Student: The target is ribosomal RNA large subunit methyltransferase H 2 from Caldanaerobacter subterraneus subsp. tengcongensis.

Target sequence: MKIQIIAVGTIKENYIKDGIKFYLDKLKKIYDIEIVEIKEEEDPGTPASREKVLETEGERILYKIDRESFVIALAIEGKEVSTEEFASLVKKAFGMGYKKVVFVIGGSLGIWGKVKERADVNISFSKMTFPHQLTRLLLLEQIYYALL

Starting minibinder: MTEEERQERKKRKRLIRIGRKLYKNIDDPEKAEKYRKQMVEVYREVAEVNKGDPEAAAVLRESAEEVKNADKEELREIARFFVEELK

In silico complex, binder last:
């Protein structure tokens, strides 16, 4: 059973790095889990240029996704899930015969529409807006709670 | 496509079909129980195939027990995934 987190951007805050390491170290003792970082493009400030940024990041994300993966996109407009619903989703993915579950976290501009179309499920942790770097830590904590 | 990949895709299609039929028939006790049992079987089959990964197998066996022991409303929510959440 493999878990892959595809996340746009690098973690800049030490407390987030430490928290990610804490949960990742615990999960790796039991599961094959990895984080794949995608280069974050600069926001040029216009709607048309922002769409190009989303496309560029999105193409990089799609390139990293194996064909036989169950893909969960974390999008603000996705279905809001409880901790229990999140855990159930991961179990259902493996029950459908997938060997890999892929979580996608976009950059500051969100996730390209075609990545959301590729995703098997789109979810949201909250109606509140979290920085995408903090979302990565929250995701690891929820995976840890769901599977350990 | 390898034979292993074909069998995995078959199990995936089977589970999706069972889940959708369960949702459609949730108010027919005889049919709902039939599809509940079939779904439990699939989870247990996948868990056994994954016995070389004990943590994965344990998670899958727990899923089977959840389906087996679900009341009607819990079972409806489990099945709803295959109709409303899964694309």
């Amino acid at each position: 059973m493999k878990i892959q987190i595809i996340a746009v951007g690098t973690i800049k805050e030490n407390y987030i790095k430490d928290g990610i390491k804490f949960y990742l170290d615990k999960l790796k003792k039991i599961y094959d889990i990895e984080i794949v970082e995608i280069k974050e493009e600069e926001d040029p400030g216009t709607p048309a240029s922002r769409e190009k940024v989303l496309e560029t990041e999105g193409e990089r994300i799609l390139y990293k996704i194996d064909r036989e993966s169950f893909v969960i996109a974390l999008a603000i407009e996705g279905k809001e899930v409880s901790t229990e619903e999140f855990a159930s989703l991961v179990k259902k993915a493996f029950g459908m015969g997938y060997k890999k579950v892929v979580f996608v976290i976009g950059g500051s501009l969100g996730i390209w529409g075609k990545v959301k179309e590729r995703a098997d499920v789109n979810i949201s942790f909250s109606k509140m807006t979290f920085p995408h770097q903090l979302t990565r830590l929250l995701l690891l904590e929820q995976i840890y709670y769901a599977l350990l | 496509m390898t034979e292993e990949e074909r069998q995995e895709r078959k199990k995936r299609k089977r589970l999706i079909r069972i889940g959708r039929k369960l949702y459609k028939n949730i108010d027919d006790p005889e049919k709902a129980e039939k599809y509940r049992k079939q779904m439990v079987e699939v989870y247990r089959e996948v868990a056994e195939v994954n016995k070389g990964d004990p943590e994965a197998a344990a998670v899958l066996r727990e899923s089977a027990e959840e389906v087996k022991n679900a009341d009607k409303e819990e079972l409806r929510e489990i099945a709803r995934f295959f109709v409303e959440e899964l694309k």

Tutor: All structures and binding outcomes here are computed predictions, not measurements.

Student: The first trial changes binder lysine 87 to histidine, at the C-terminus. What happens?

Tutor: Predicted affinity is about the same, so the start remains the running best. Neither version can be placed reliably on the target, leaving no contacts to compare.

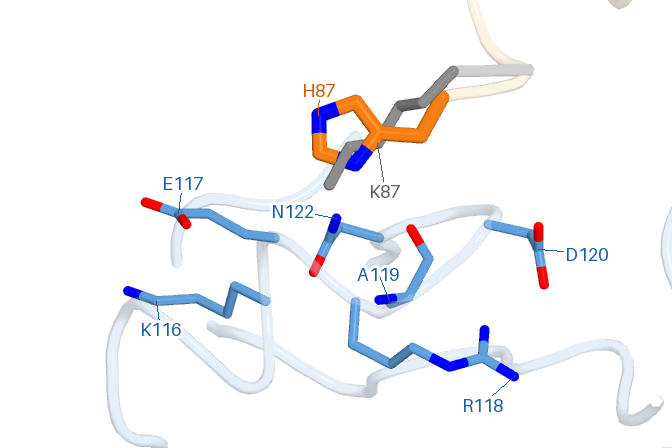
Binder lysine 87 (gray) to histidine (orange), with target residues including Lys116, Glu117 and Asp120 in blue. Throughout, dashed lines are the polar contacts of just the one model drawn; only those that persist from model to model count as bonds in the text.

Student: What about leucine 60 to asparagine in helix 3, with glutamate 85 to leucine in helix 4?

Tutor: This is a far better predicted binder and becomes the running best. It adopts a definite pose: Asn60 hydrogen-bonds to the target backbone at Phe94 and Gly95, while Leu85 rests against target Lys79 and Val121. An amide suits exposed backbone and leucine suits a nonpolar surface, but their contributions can't be separated here.

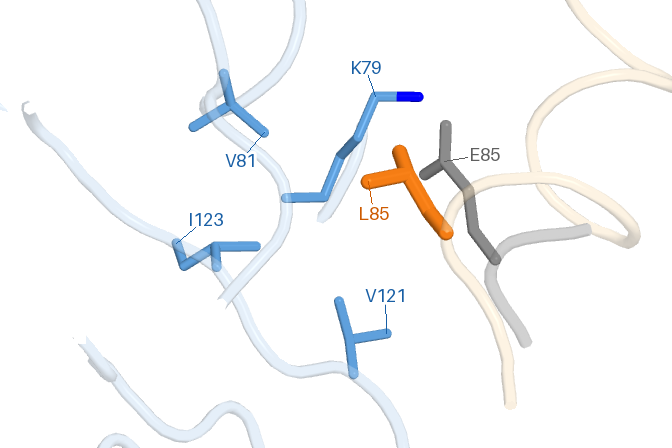
Glutamate 85 to leucine, with target Lys79, Val81, Val121 and Ile123.

Student: And arginine 12 to leucine plus leucine 15 to valine, in helix 1?

Tutor: The modelled interaction gets much weaker, so both are dropped. Arg12 forms a salt bridge with target Glu68 and lies against Met96 and Tyr98; binder Leu15 also touches that methionine. With both replaced, the pose is uncertain.

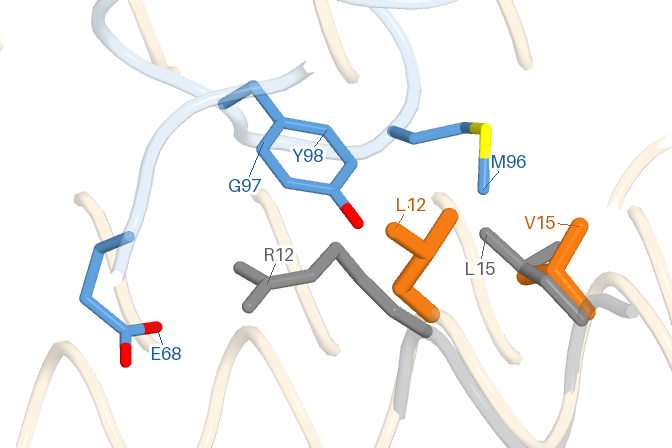
Arginine 12 to leucine and leucine 15 to valine, overlaid on the earlier pose beside target Glu68, Met96 and Tyr98.

Student: How does arginine 12 to glycine fare alone?

Tutor: It is predicted to bind far worse. Glycine offers neither a charge for target Glu68 nor a chain to cover Met96 and Tyr98, and it may loosen the helix. No reliable pose remains.

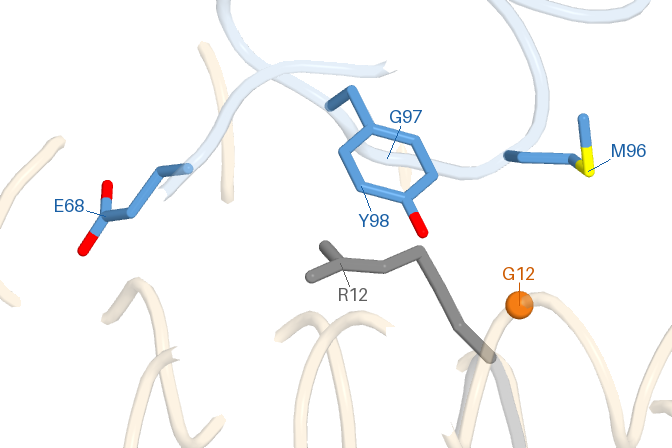
Arginine 12 to glycine, with target Glu68, Met96 and Tyr98.

Student: What of isoleucine 16 to tryptophan in helix 1, with leucine 85 to alanine?

Tutor: The pair is expected to hurt badly, and the binder's placement becomes unclear. Tryptophan may crowd target Met96, where Ile16 fits, while alanine may fall short of target Lys79 and Val121. Either could be responsible.

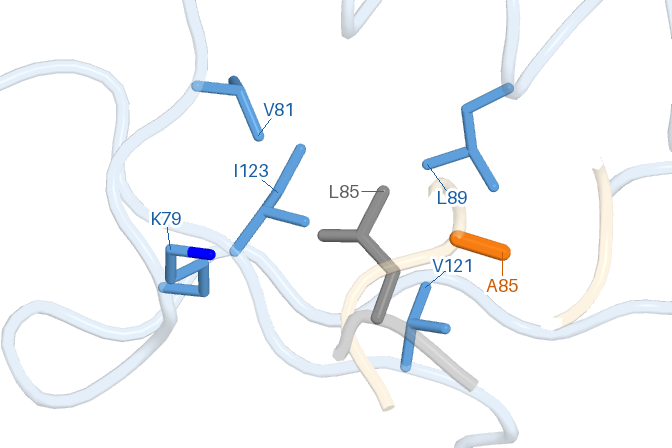
Leucine 85 to alanine, with target Lys79, Leu89 and Val121.

Student: Next is valine 59 to leucine, in helix 3.

Tutor: Predicted affinity is lower, so valine stays. Leucine keeps valine's contacts with target Met1 and Phe94 and adds Lys91. Elsewhere, binder Glu77 comes close to target Glu85, and that repulsion may outweigh the added packing.

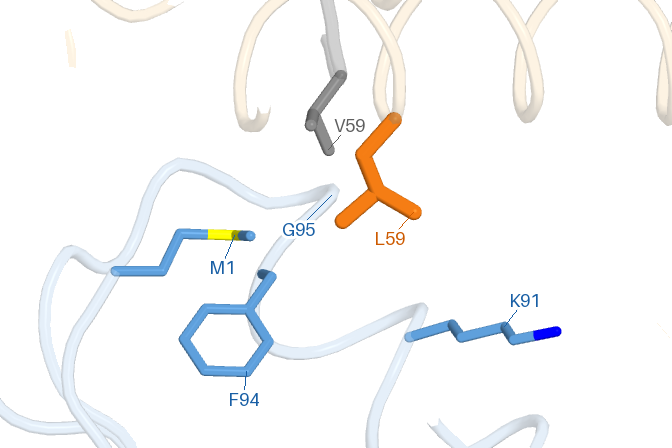
Valine 59 to leucine, with target Met1, Lys91 and Phe94.

Student: And glutamate 8 to valine, in helix 1?

Tutor: The modelled interaction gets stronger, giving a new running best. Glu8's salt bridge with target Lys99 goes, but binder Asp53 takes over that partner, and Val8 settles against target Gly97. Glycine leaves its backbone accessible, so the binder seems to gain close packing while still pairing with the lysine.

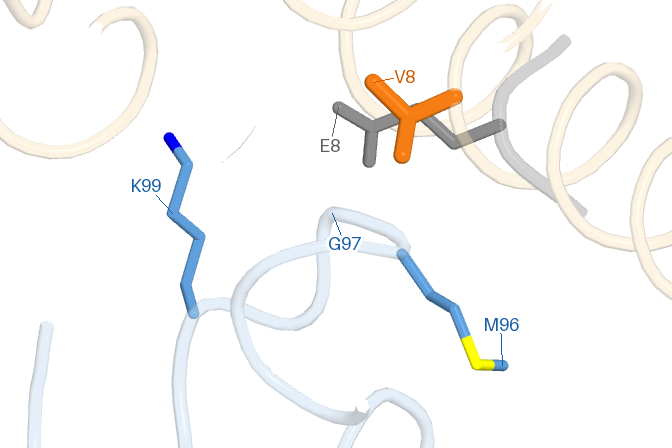
Glutamate 8 to valine, with target Met96, Gly97 and Lys99.

Student: What does phenylalanine 81 to tyrosine do in helix 4?

Tutor: It makes a poorer predicted binder. Phe81 nestles among target Phe70, Leu89, Lys92 and Met96, and tyrosine loses Phe70. Binder Ile16 and Leu86 also part from target Met96 and Asp120, respectively. The hydroxyl probably fits badly in this largely nonpolar patch.

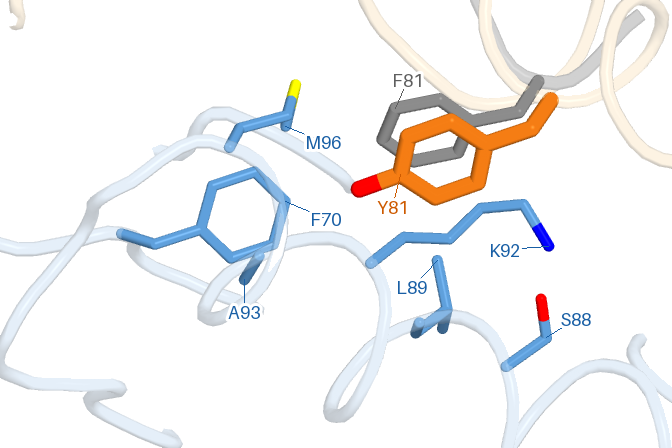
Phenylalanine 81 to tyrosine, with target Phe70, Leu89, Lys92 and Met96.

Student: How about arginine 12 to phenylalanine with asparagine 60 to alanine?

Tutor: Predicted affinity is much lower, with no trustworthy pose. The new side chains cannot reproduce Arg12's salt bridge to target Glu68, its hydrogen bond to Tyr98, or Asn60's hold on the target backbone. The trial doesn't show which loss matters most.

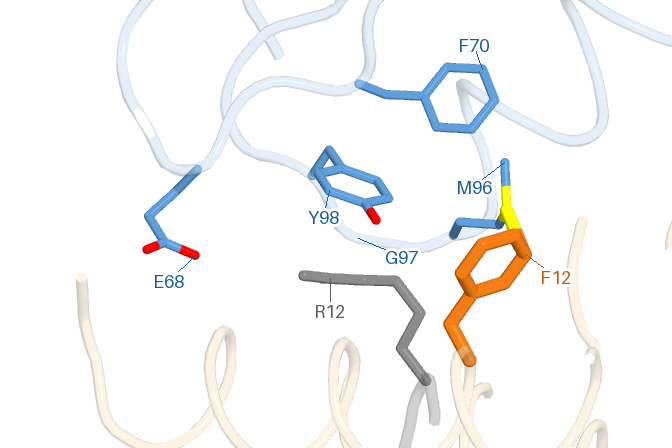
Arginine 12 to phenylalanine, with target Glu68, Met96 and Tyr98.

Student: And arginine 80 to leucine with leucine 85 to lysine, both in helix 4?

Tutor: That design is predicted to bind far worse. Arg80, though near the like-charged target Lys79, makes a salt bridge with target Glu85; leucine finds no lasting partner. Lys85 only grazes target Lys79, Asp120 and Val121, and binder Lys87 stops packing against Asp120. Lost charge pairing and lost packing may both contribute.

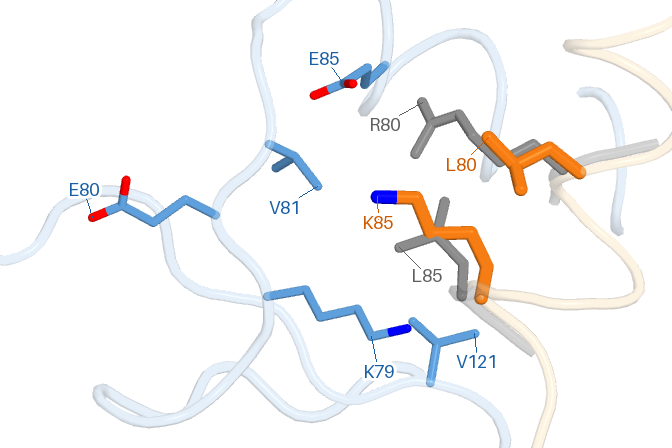
Arginine 80 to leucine and leucine 85 to lysine, with target Lys79, Glu85 and Val121.

Student: What about valine 46 to isoleucine, in helix 2?

Tutor: It is expected to help, and it joins the running best. Valine just brushes target Gly95, Met96 and Gly97, whereas isoleucine packs against Met96. Its extra carbon plausibly closes a small gap.

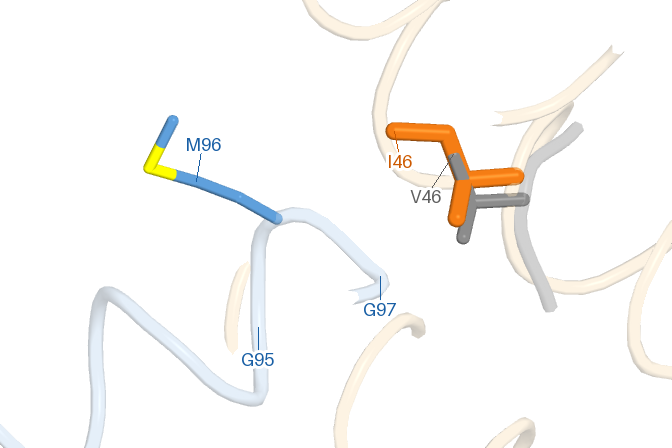
Valine 46 to isoleucine, with target Gly95, Met96 and Gly97.

Student: Then isoleucine 46 to tryptophan, with phenylalanine 81 to arginine?

Tutor: The result is a much poorer predicted binder, lacking a dependable pose. Both outgoing residues touch target Met96. Tryptophan may be too bulky, and arginine brings charge to a nonpolar patch, but neither is tested alone.

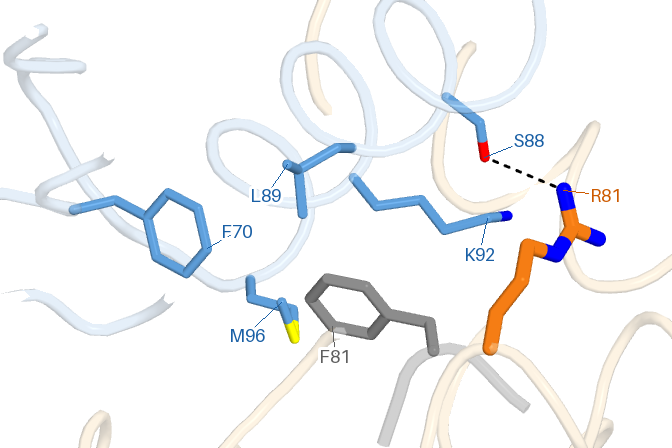
Phenylalanine 81 to arginine, with target Phe70, Leu89, Lys92 and Met96.

Student: And phenylalanine 81 to glutamate?

Tutor: The modelled interaction gets weaker. Glutamate hydrogen-bonds to target Ser88 and forms a salt bridge with Lys92, and nearby binder residues gain contacts too. However, the ring's packing against target Phe70, Leu89 and Met96 disappears, as does binder Ile16's contact with Met96. The new interactions apparently don't repay that loss.

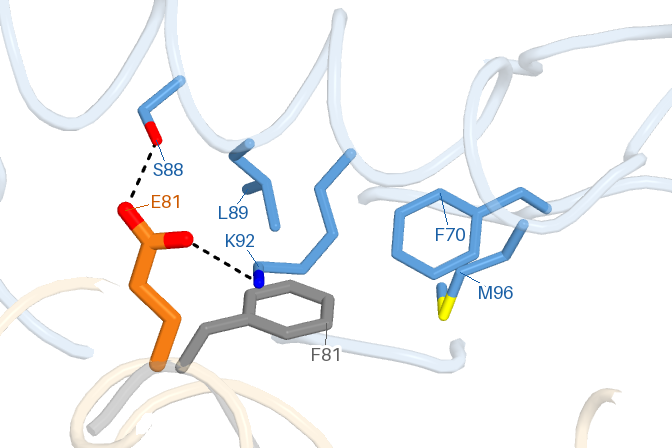
Phenylalanine 81 to glutamate, with target Phe70, Ser88 and Lys92.

Student: What happens with arginine 12 to tryptophan?

Tutor: Predicted affinity is far lower, and the binder has no settled position. Tryptophan has ample surface but cannot form a salt bridge with target Glu68, suggesting that bulk is no substitute for arginine's charge and flexible reach.

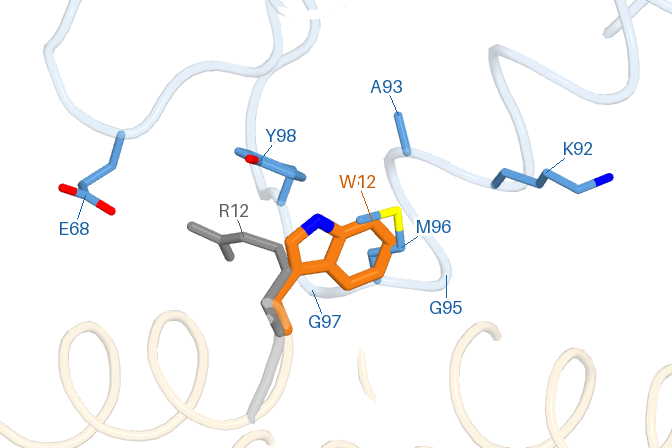
Arginine 12 to tryptophan, overlaid on the earlier pose beside target Glu68, Met96 and Tyr98.

Student: How does valine 59 to methionine compare?

Tutor: It is predicted to bind about as well, so the running best keeps valine. Like leucine, methionine touches target Met1, Phe94 and Lys91, so reaching Lys91 seems to bring little by itself.

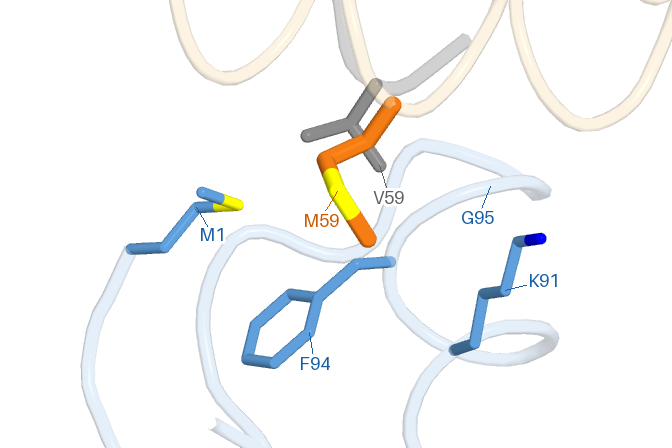
Valine 59 to methionine, with target Met1, Lys91 and Phe94.

Student: And arginine 9 to glutamate, in helix 1?

Tutor: The modelled interaction is essentially unchanged, and Arg9 stays. Arginine pairs with target Glu68; glutamate pairs with target Arg67 instead, while sitting near Glu68's like charge. One salt bridge appears to stand in for the other.

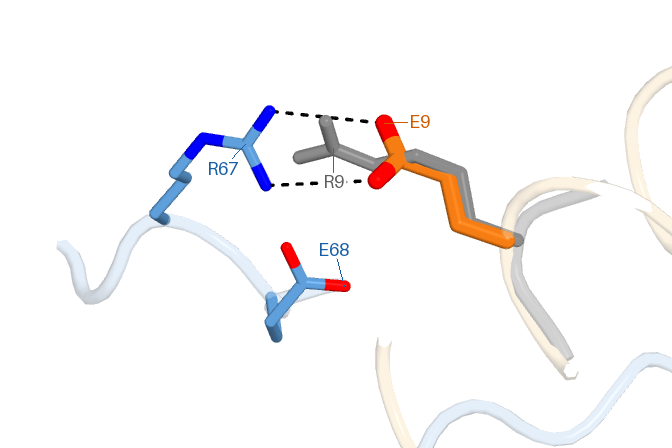
Arginine 9 to glutamate, with target Arg67 and Glu68.

Student: What about phenylalanine 82 to leucine, in helix 4?

Tutor: This replacement is expected to hurt. Both side chains touch target Met96, so that contact doesn't explain it. Shifts elsewhere might: binder Leu85 leaves target Lys79 for Phe70 and Met96, binder Leu86 loses Phe70, and binder Lys87 loses its hydrogen bond to the backbone of target Lys116.

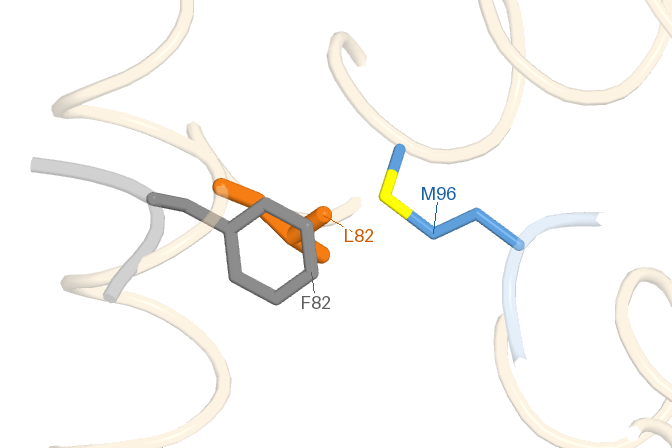
Phenylalanine 82 to leucine, with target Met96.

Student: Which design is best overall?

Tutor: The one combining glutamate 8 to valine, valine 46 to isoleucine, leucine 60 to asparagine and glutamate 85 to leucine. It is a far better predicted binder than the start, with a confidently modelled interface.

Its sequence: MTEEERQVRKKRKRLIRIGRKLYKNIDDPEKAEKYRKQMVEVYREIAEVNKGDPEAAAVNRESAEEVKNADKEELREIARFFVELLK

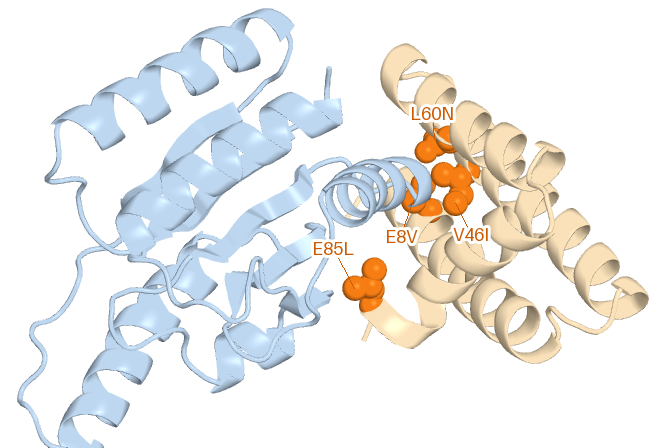
The whole final complex, with the target pale blue, the binder pale orange and side chains that differ from the start as orange spheres.

Student: So what does this target want from a binder?

Tutor: The predictions favor nonpolar side chains around target Met96, supplied by binder Leu15, Ile16, Ile46, Phe81 and Phe82. Beside these, they favor Val8 against target Gly97, Val59 against target Met1 and Phe94, and Leu85 against target Lys79 and Val121. The preferred polar anchors are Arg12, reaching target Glu68 and Tyr98, and Asn60, bonding to the target backbone, although the gain from Asn60 and Leu85 is seen only jointly.

There is some freedom: binder position 9 accepts arginine or glutamate, and position 59 tolerates methionine. The predictions argue against replacing Arg12, putting polar groups at 81, or using leucine at 59 or 82. On the less certain evidence of paired replacements, they also disfavor tryptophan at 16 or 46 and small or charged side chains at 85.